Q: The target is a bacterial ABM domain-containing protein, possibly a single domain of it: MIVAISRFRAAPEDAERLVARFQERARRVDAHEGFLGLEVLRSFERSPELLLVTRWRDKEAMRSYFQSEDFRKAKEASAEQEGATFAIYEVVGT

The starting minibinder has 66 residues: SEALAALALSIFRFFGGESEELVRRAERIFSDEELADEALEAFASQPDDDEESLEAVLERLEALRQ

A model of the two together, with the target as the first chain:
Amino acid sequence: MIVAISRFRAAPEDAERLVARFQERARRVDAHEGFLGLEVLRSFERSPELLLVTRWRDKEAMRSYFQSEDFRKAKEASAEQEGATFAIYEVVGT
Amino acid sequence: SEALAALALSIFRFFGGESEELVRRAERIFSDEELADEALEAFASQPDDDEESLEAVLERLEALRQ
Repeated sequence: MIVAISRFRAAPEDAERLVARFQERARRVDAHEGFLGLEVLRSFERSPELLLVTRWRDKEAMRSYFQSEDFRKAKEASAEQEGATFAIYEVVGT
Repeated sequence: SEALAALALSIFRFFGGESEELVRRAERIFSDEELADEALEAFASQPDDDEESLEAVLERLEALRQ
């Protein structure tokens, strides 16, 4: 299983809008073969850290997503967020 | 941007970029915002898991810096 995590810090007034944007993206990505789910995590600070956590069956599913129009759109939207980070992990223990 | 560079490096490693030499070359390319964006486009369109394909992309981008 592959996990991709996007991380950024939100101003207090922006947090709710950003969460809604991520939930809308989840509906579009749900059609991709091998997509297992998406969670939006919010830290407890007033200016919270937001994590977009996506889960994929295997590397092939993630590879197919990287070739998609949905990824291109997500990349463009994420580039507008200052200080955003992105990392990809393989699940090695449960 | 730094975000774009981090994304490009994450995808480079995901597609099998492991050698220390290739990683150092990739980091130099990804520090340039326009080249980092172009690397993302190239890796997304060339989904091979071998370093030969990744090196070919890096060579093309390095030529553009000149």

Where is the site?

A: It spans target helix residues, including K59, R63, F66, F71 and K75, and strand residues I2 and T85 to I88. All structures and binding outcomes here are computed predictions, not measurements.

Q: The first candidate changes binder L to P at position 4, A to R at 6, F to Y at 15 and D to E at 37. L4 has no steady partner, A6 grazes target F86, F15 meets target R63 and F66, and D37 salt-bridges target K75. Does it bind more poorly, as my colleague thinks?

A: Yes, predicted binding is weaker, with no reliable placement. Proline may disrupt helix 1, but its effect isn't isolated.

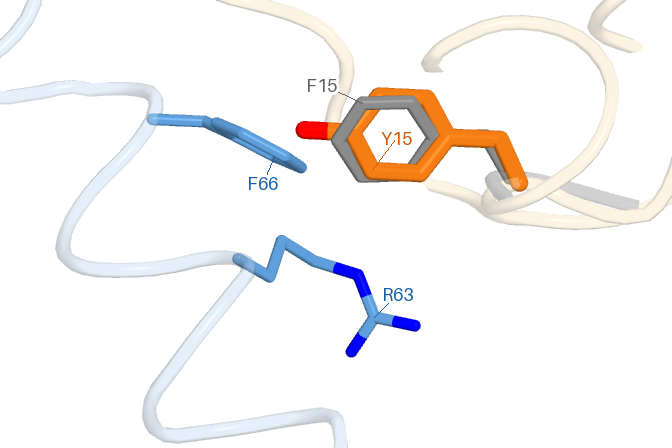
F to Y at position 15 beside target R63 and F66, with the old side chain gray, the new orange and the target blue. Dashes in these pictures mark polar contacts in a single prediction; only those that persist from model to model count as bonds in the text.

Q: Take S to A at position 10, D to Y at 37 and P to D at 47. S10 hydrogen-bonds to target F86's backbone, D37 pairs with target K75, and loop residue P47 brushes target R63. Stronger, weaker or unchanged?

A: Predicted binding is about unchanged. A10 rests against target F86 and I88, and D47's backbone bonds to target R63, perhaps offsetting the lost polar contacts.

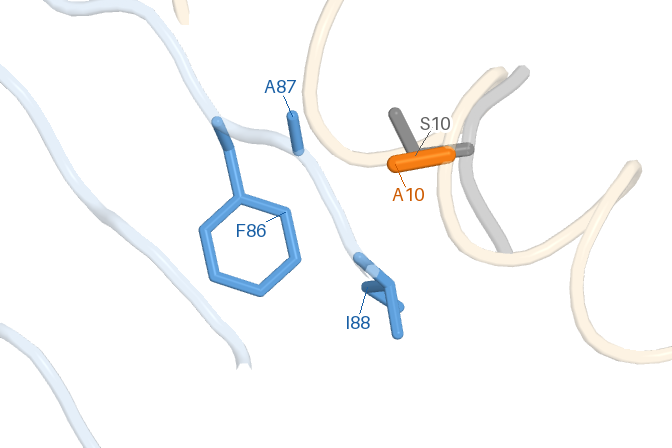
S to A at position 10, with target F86, A87 and I88.

Q: What's the verdict on A to S at position 6 and L to M at 7? In helix 1, A6 grazes target F86, while L7 meets target K75 and F86.

A: Favorable: stronger predicted binding makes this the current lead. M7 keeps those partners, while S6 contacts target T85 and hydrogen-bonds to F86's backbone. A hydroxyl plausibly suits that exposed strand, though either edit could contribute.

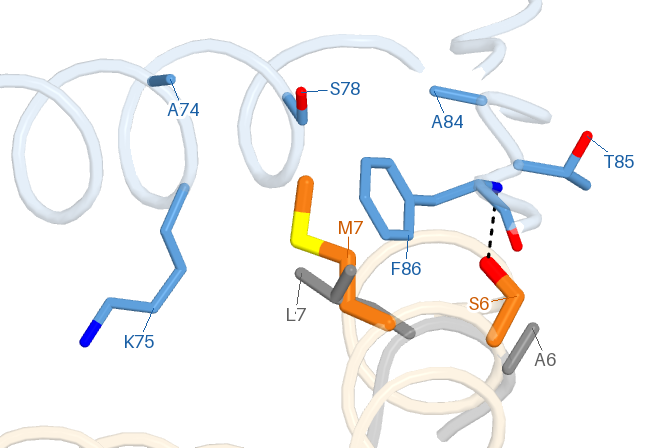
L to M at position 7 and A to S at 6, near target K75, T85 and F86.

Q: Is L to V at position 4 with F to Y at 14 worth synthesizing? L4 touches target K75 and A79; F14 nestles among target I2, K59, M62, R63, F66 and I88.

A: No, it is predicted to bind worse. V4 scarcely reaches target A79, and Y14 bonds to target K59's backbone but leaves I2 and R63. Lost packing may outweigh that bond.

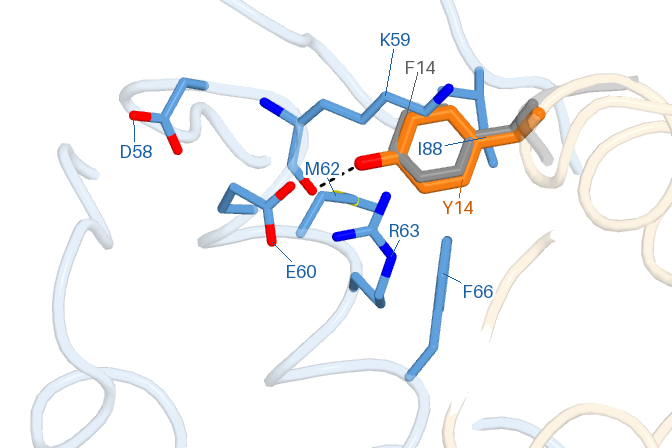
F to Y at position 14, among target K59, M62, F66 and I88.

Q: L to I at position 40 alters a helix 3 residue lying against target K75. Tighter, looser or the same?

A: Tighter, as modelled, and it becomes the current lead. I40 also reaches target F71, as does binder M7. The different branching probably fits this hydrophobic patch better.

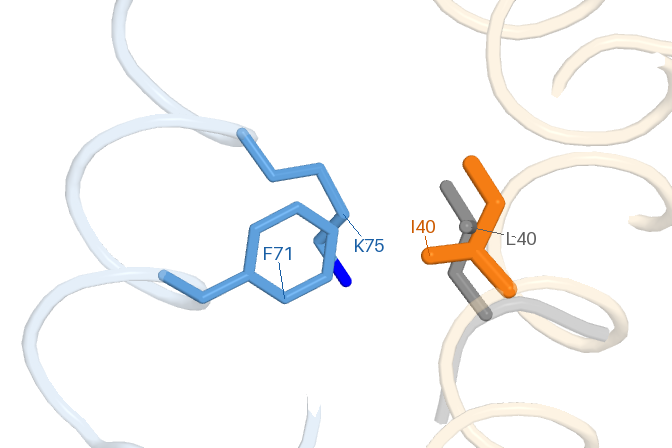
L to I at position 40, with target F71 and K75.

Q: Consider S to W at position 10 and I to V at 11. S10 lies along target F86 to I88, and I11 touches target F66 and F71. My colleague expects poorer binding than the current lead. Do you?

A: Yes, far poorer in the prediction. W10 keeps its partners, V11 loses target F71, and binder S6 loses its packing against target T85. Tryptophan may crowd the strand, or valine may leave a gap.

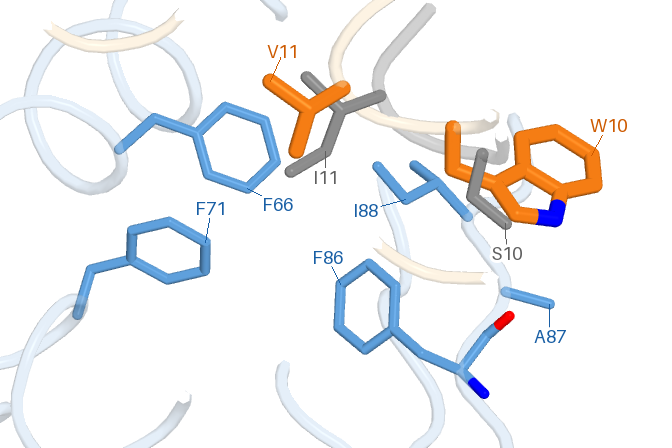
S to W at position 10 and I to V at 11, near target F66, F71 and F86.

Q: How would you sort D to S at position 37 with A to I at 44: stronger, weaker or unchanged? D37 pairs with target K75; A44 contacts target F66 and Q67.

A: Essentially unchanged, by prediction. S37 hydrogen-bonds to target K75, and I44 adds target F71. Extra packing might balance the lost salt bridge.

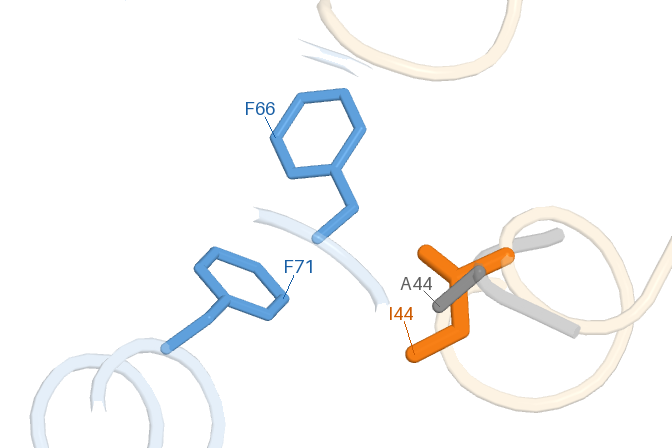
A to I at position 44, with target F66 and F71.

Q: What's the verdict on E to R at position 2, F to V at 14, A to N at 44 and D to Q at 49? E2 skims target G83 to T85, F14 fills the pocket around target M62, A44 meets target F66, and D49 salt-bridges target K59 and R63.

A: Unfavorable: much weaker predicted binding. V14 retains only target K59 and I88, and Q49 forms no salt bridges. An underfilled pocket and lost charge pairing are both plausible causes.

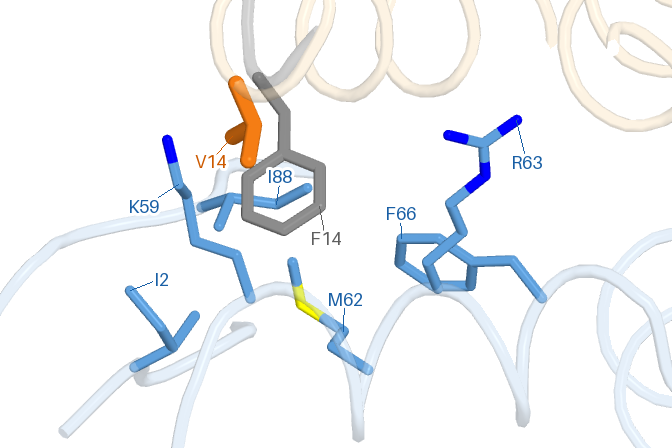
F to V at position 14, among target I2, K59, M62, F66 and I88.

Q: Is M to Q at position 7, S to R at 31 and D to G at 37 a candidate worth making? M7 touches target F71, K75 and F86, S31 has no steady partner, and D37 pairs with target K75.

A: No, expected binding is far worse. Q7 loses target F71, G37 gives up the salt bridge, and R31 stays unengaged. Polar glutamine probably suits the aromatic patch poorly, and glycine may loosen helix 3.

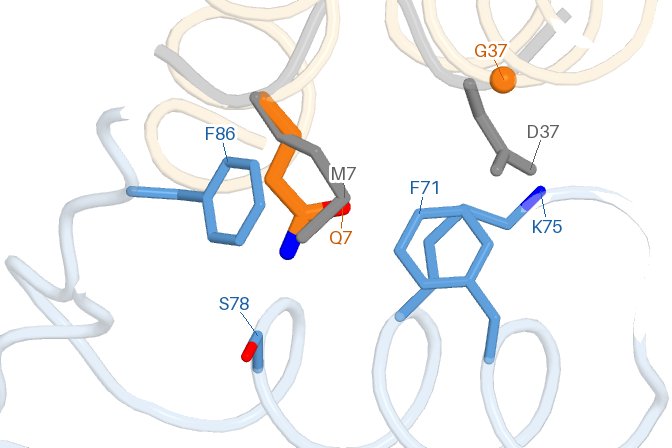
M to Q at position 7 and D to G at 37, near target F71, K75 and F86.

Q: Take A to F at position 3, F to Y at 14, D to Y at 37 and D to Q at 49. A3 touches target S78 and A84, F14 occupies its pocket, and the aspartates pair with target K75, K59 and R63. Tighter, looser or the same?

A: Looser, as computed. F3 gains contacts, but Y14 loses target M62 and F66, and both aspartates' salt bridges vanish. Those losses may dominate.

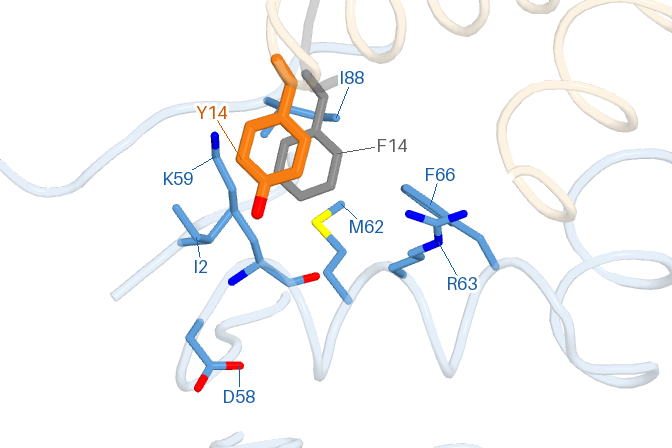
F to Y at position 14, beside target I2, K59, M62 and F66.

Q: My colleague expects poorer binding from F to Y at position 15, D to S at 37, E to D at 41 and A to I at 44. F15 touches target R63 and F66, both acids pair with target K75, and A44 meets target F66. Do you agree?

A: No, predicted binding is stronger, making this the current lead. Y15 and D41 keep their partners, S37 hydrogen-bonds to target K75, and I44 adds target F71. The edits at 37 and 44 are neutral as a pair, suggesting that Y15, D41 or the combination matters.

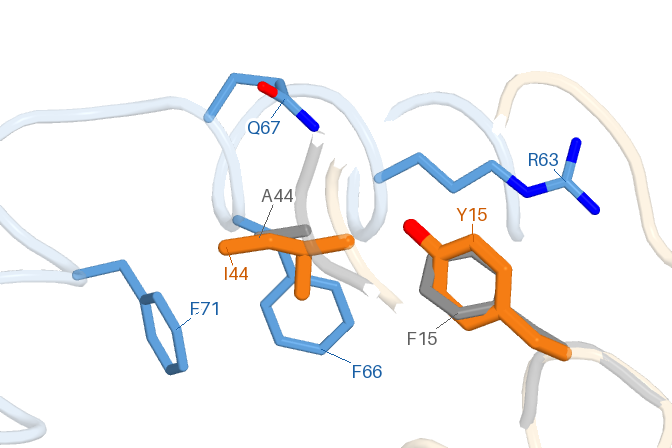
A to I at position 44 and F to Y at 15, near target R63, F66 and F71.

Q: Sort L to F at position 4, I to E at 11 and Y to F at 15. L4 touches target K75 and A79, I11 target F66, and Y15 target R63 and F66. Stronger, weaker or unchanged?

A: Far weaker in the prediction, which finds no convincing bound arrangement. Burying glutamate's charge against target F66 is a likely cause.

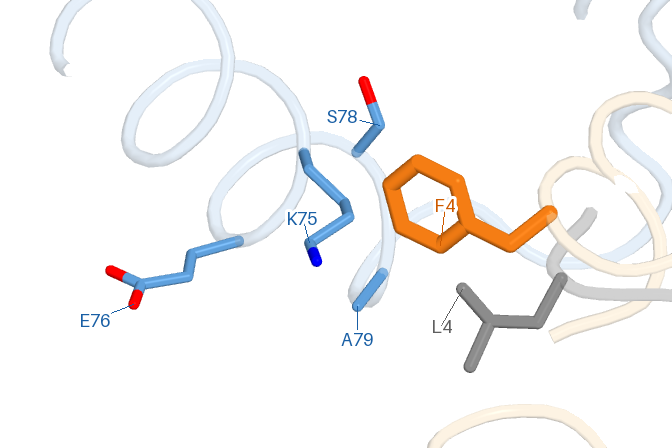
L to F at position 4, near target K75 and A79.

Q: What's the verdict on M to W at position 7 and D to N at 49? M7 contacts target F71, K75 and F86; D49 pairs with target K59 and R63.

A: Unfavorable: modelled binding falls sharply. W7 adds target A74 and S78, but N49 disengages, and binder F14 and S37 lose backbone hydrogen bonds. Added bulk, lost charge or both may be responsible.

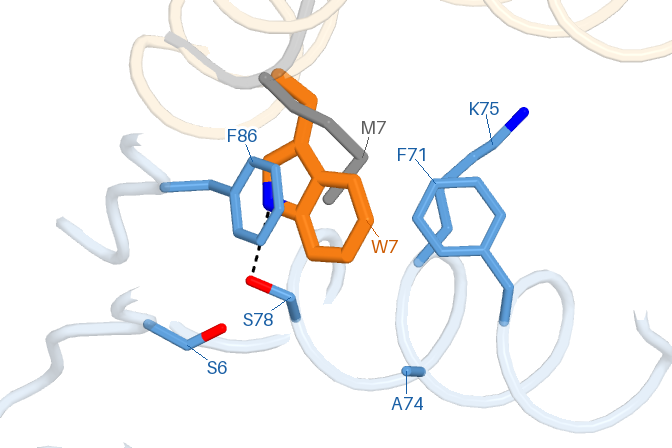
M to W at position 7, among target F71, K75, S78 and F86.

Q: Is D to E at position 48 worth synthesizing? This binder loop residue has no steady partner.

A: Probably not; predicted binding looks unchanged. E48 only brushes target R63, apparently too lightly to matter.

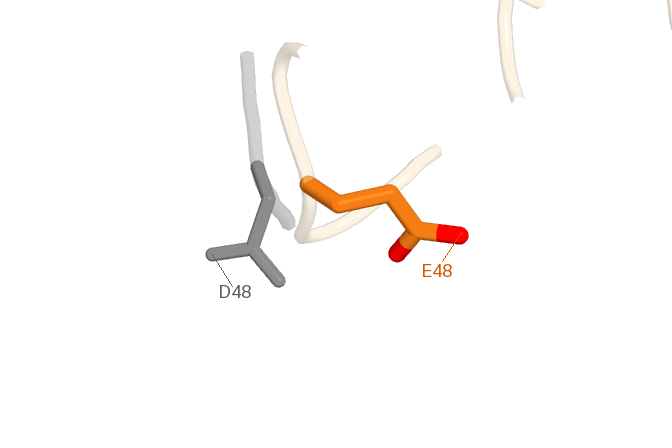
D to E at position 48, with no target residue near enough to draw.

Q: Consider S to A at position 10, S to R at 45 and A to R at 63. S10 bonds to target F86's backbone; binder S45 and A63 lack steady contacts. Tighter, looser or the same?

A: Tighter by prediction, so this becomes the current lead. A10 still lies along target F86 to I88 without the hydrogen bond, R45 grazes target Q67, and binder R63 stays unengaged. These contacts don't explain the gain.

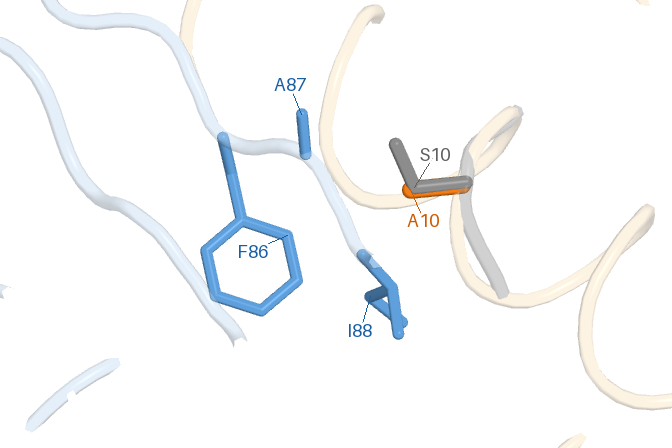
S to A at position 10, beside target F86, A87 and I88.

Q: Do S to I at position 6 and F to K at 14 weaken binding, as my colleague thinks? S6 contacts target T85 and F86, and F14 fills the pocket around target M62.

A: Yes, predicted binding is far weaker, with no dependable pose. Isoleucine lacks the hydroxyl, and lysine probably puts charge into a largely hydrophobic pocket.

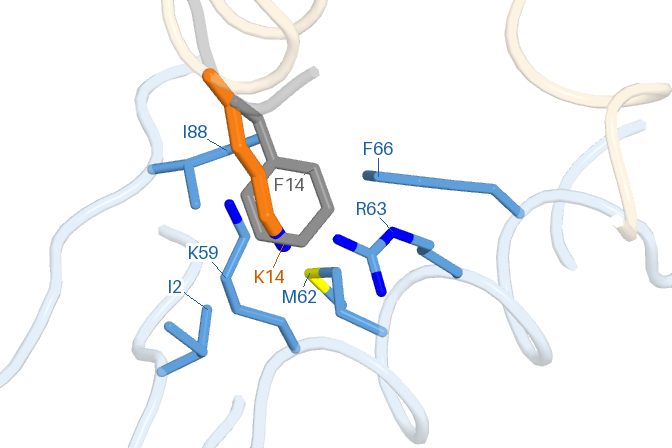
F to K at position 14, overlaid on the earlier design's pose near target M62, F66 and I88.

Q: Which design is best overall?

A: The current lead, carrying S6, M7, A10, Y15, S37, I40, D41, I44, R45 and R63, is predicted to bind far better than the start: SEALASMALAIFRFYGGESEELVRRAERIFSDEELASEAIDAFIRQPDDDEESLEAVLERLERLRQ

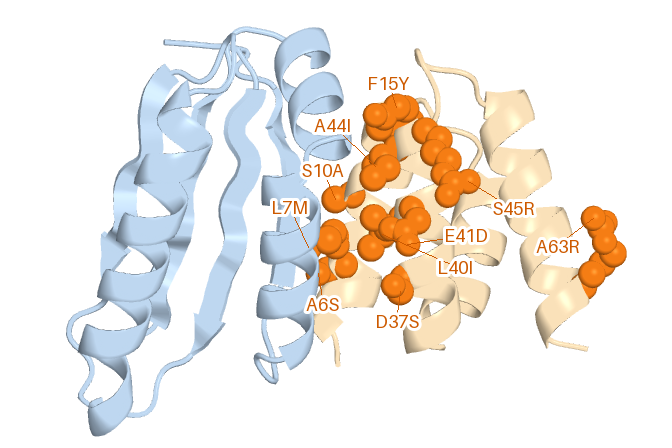
The final complex, with the target pale blue, the binder pale orange and changed side chains as orange spheres.

Q: What does this target want from a binder?

A: The predictions favor hydrophobic packing: binder F14 in the pocket around target M62, and M7, I11, I40 and I44 over the patch formed by target F66, F71 and F86. Binder position 15 holds an aromatic ring against target R63 and F66. Small side chains suit the target strand, with serine at binder position 6 and alanine or serine at 10. Acidic binder residues at 41 and 49 complement target K75, K59 and R63.

The predictions argue against replacing binder F14, charge at 11, glutamine at 7, tryptophan at 7 or 10, proline in helix 1 and neutralizing D49, though each warning comes from edits made in combination.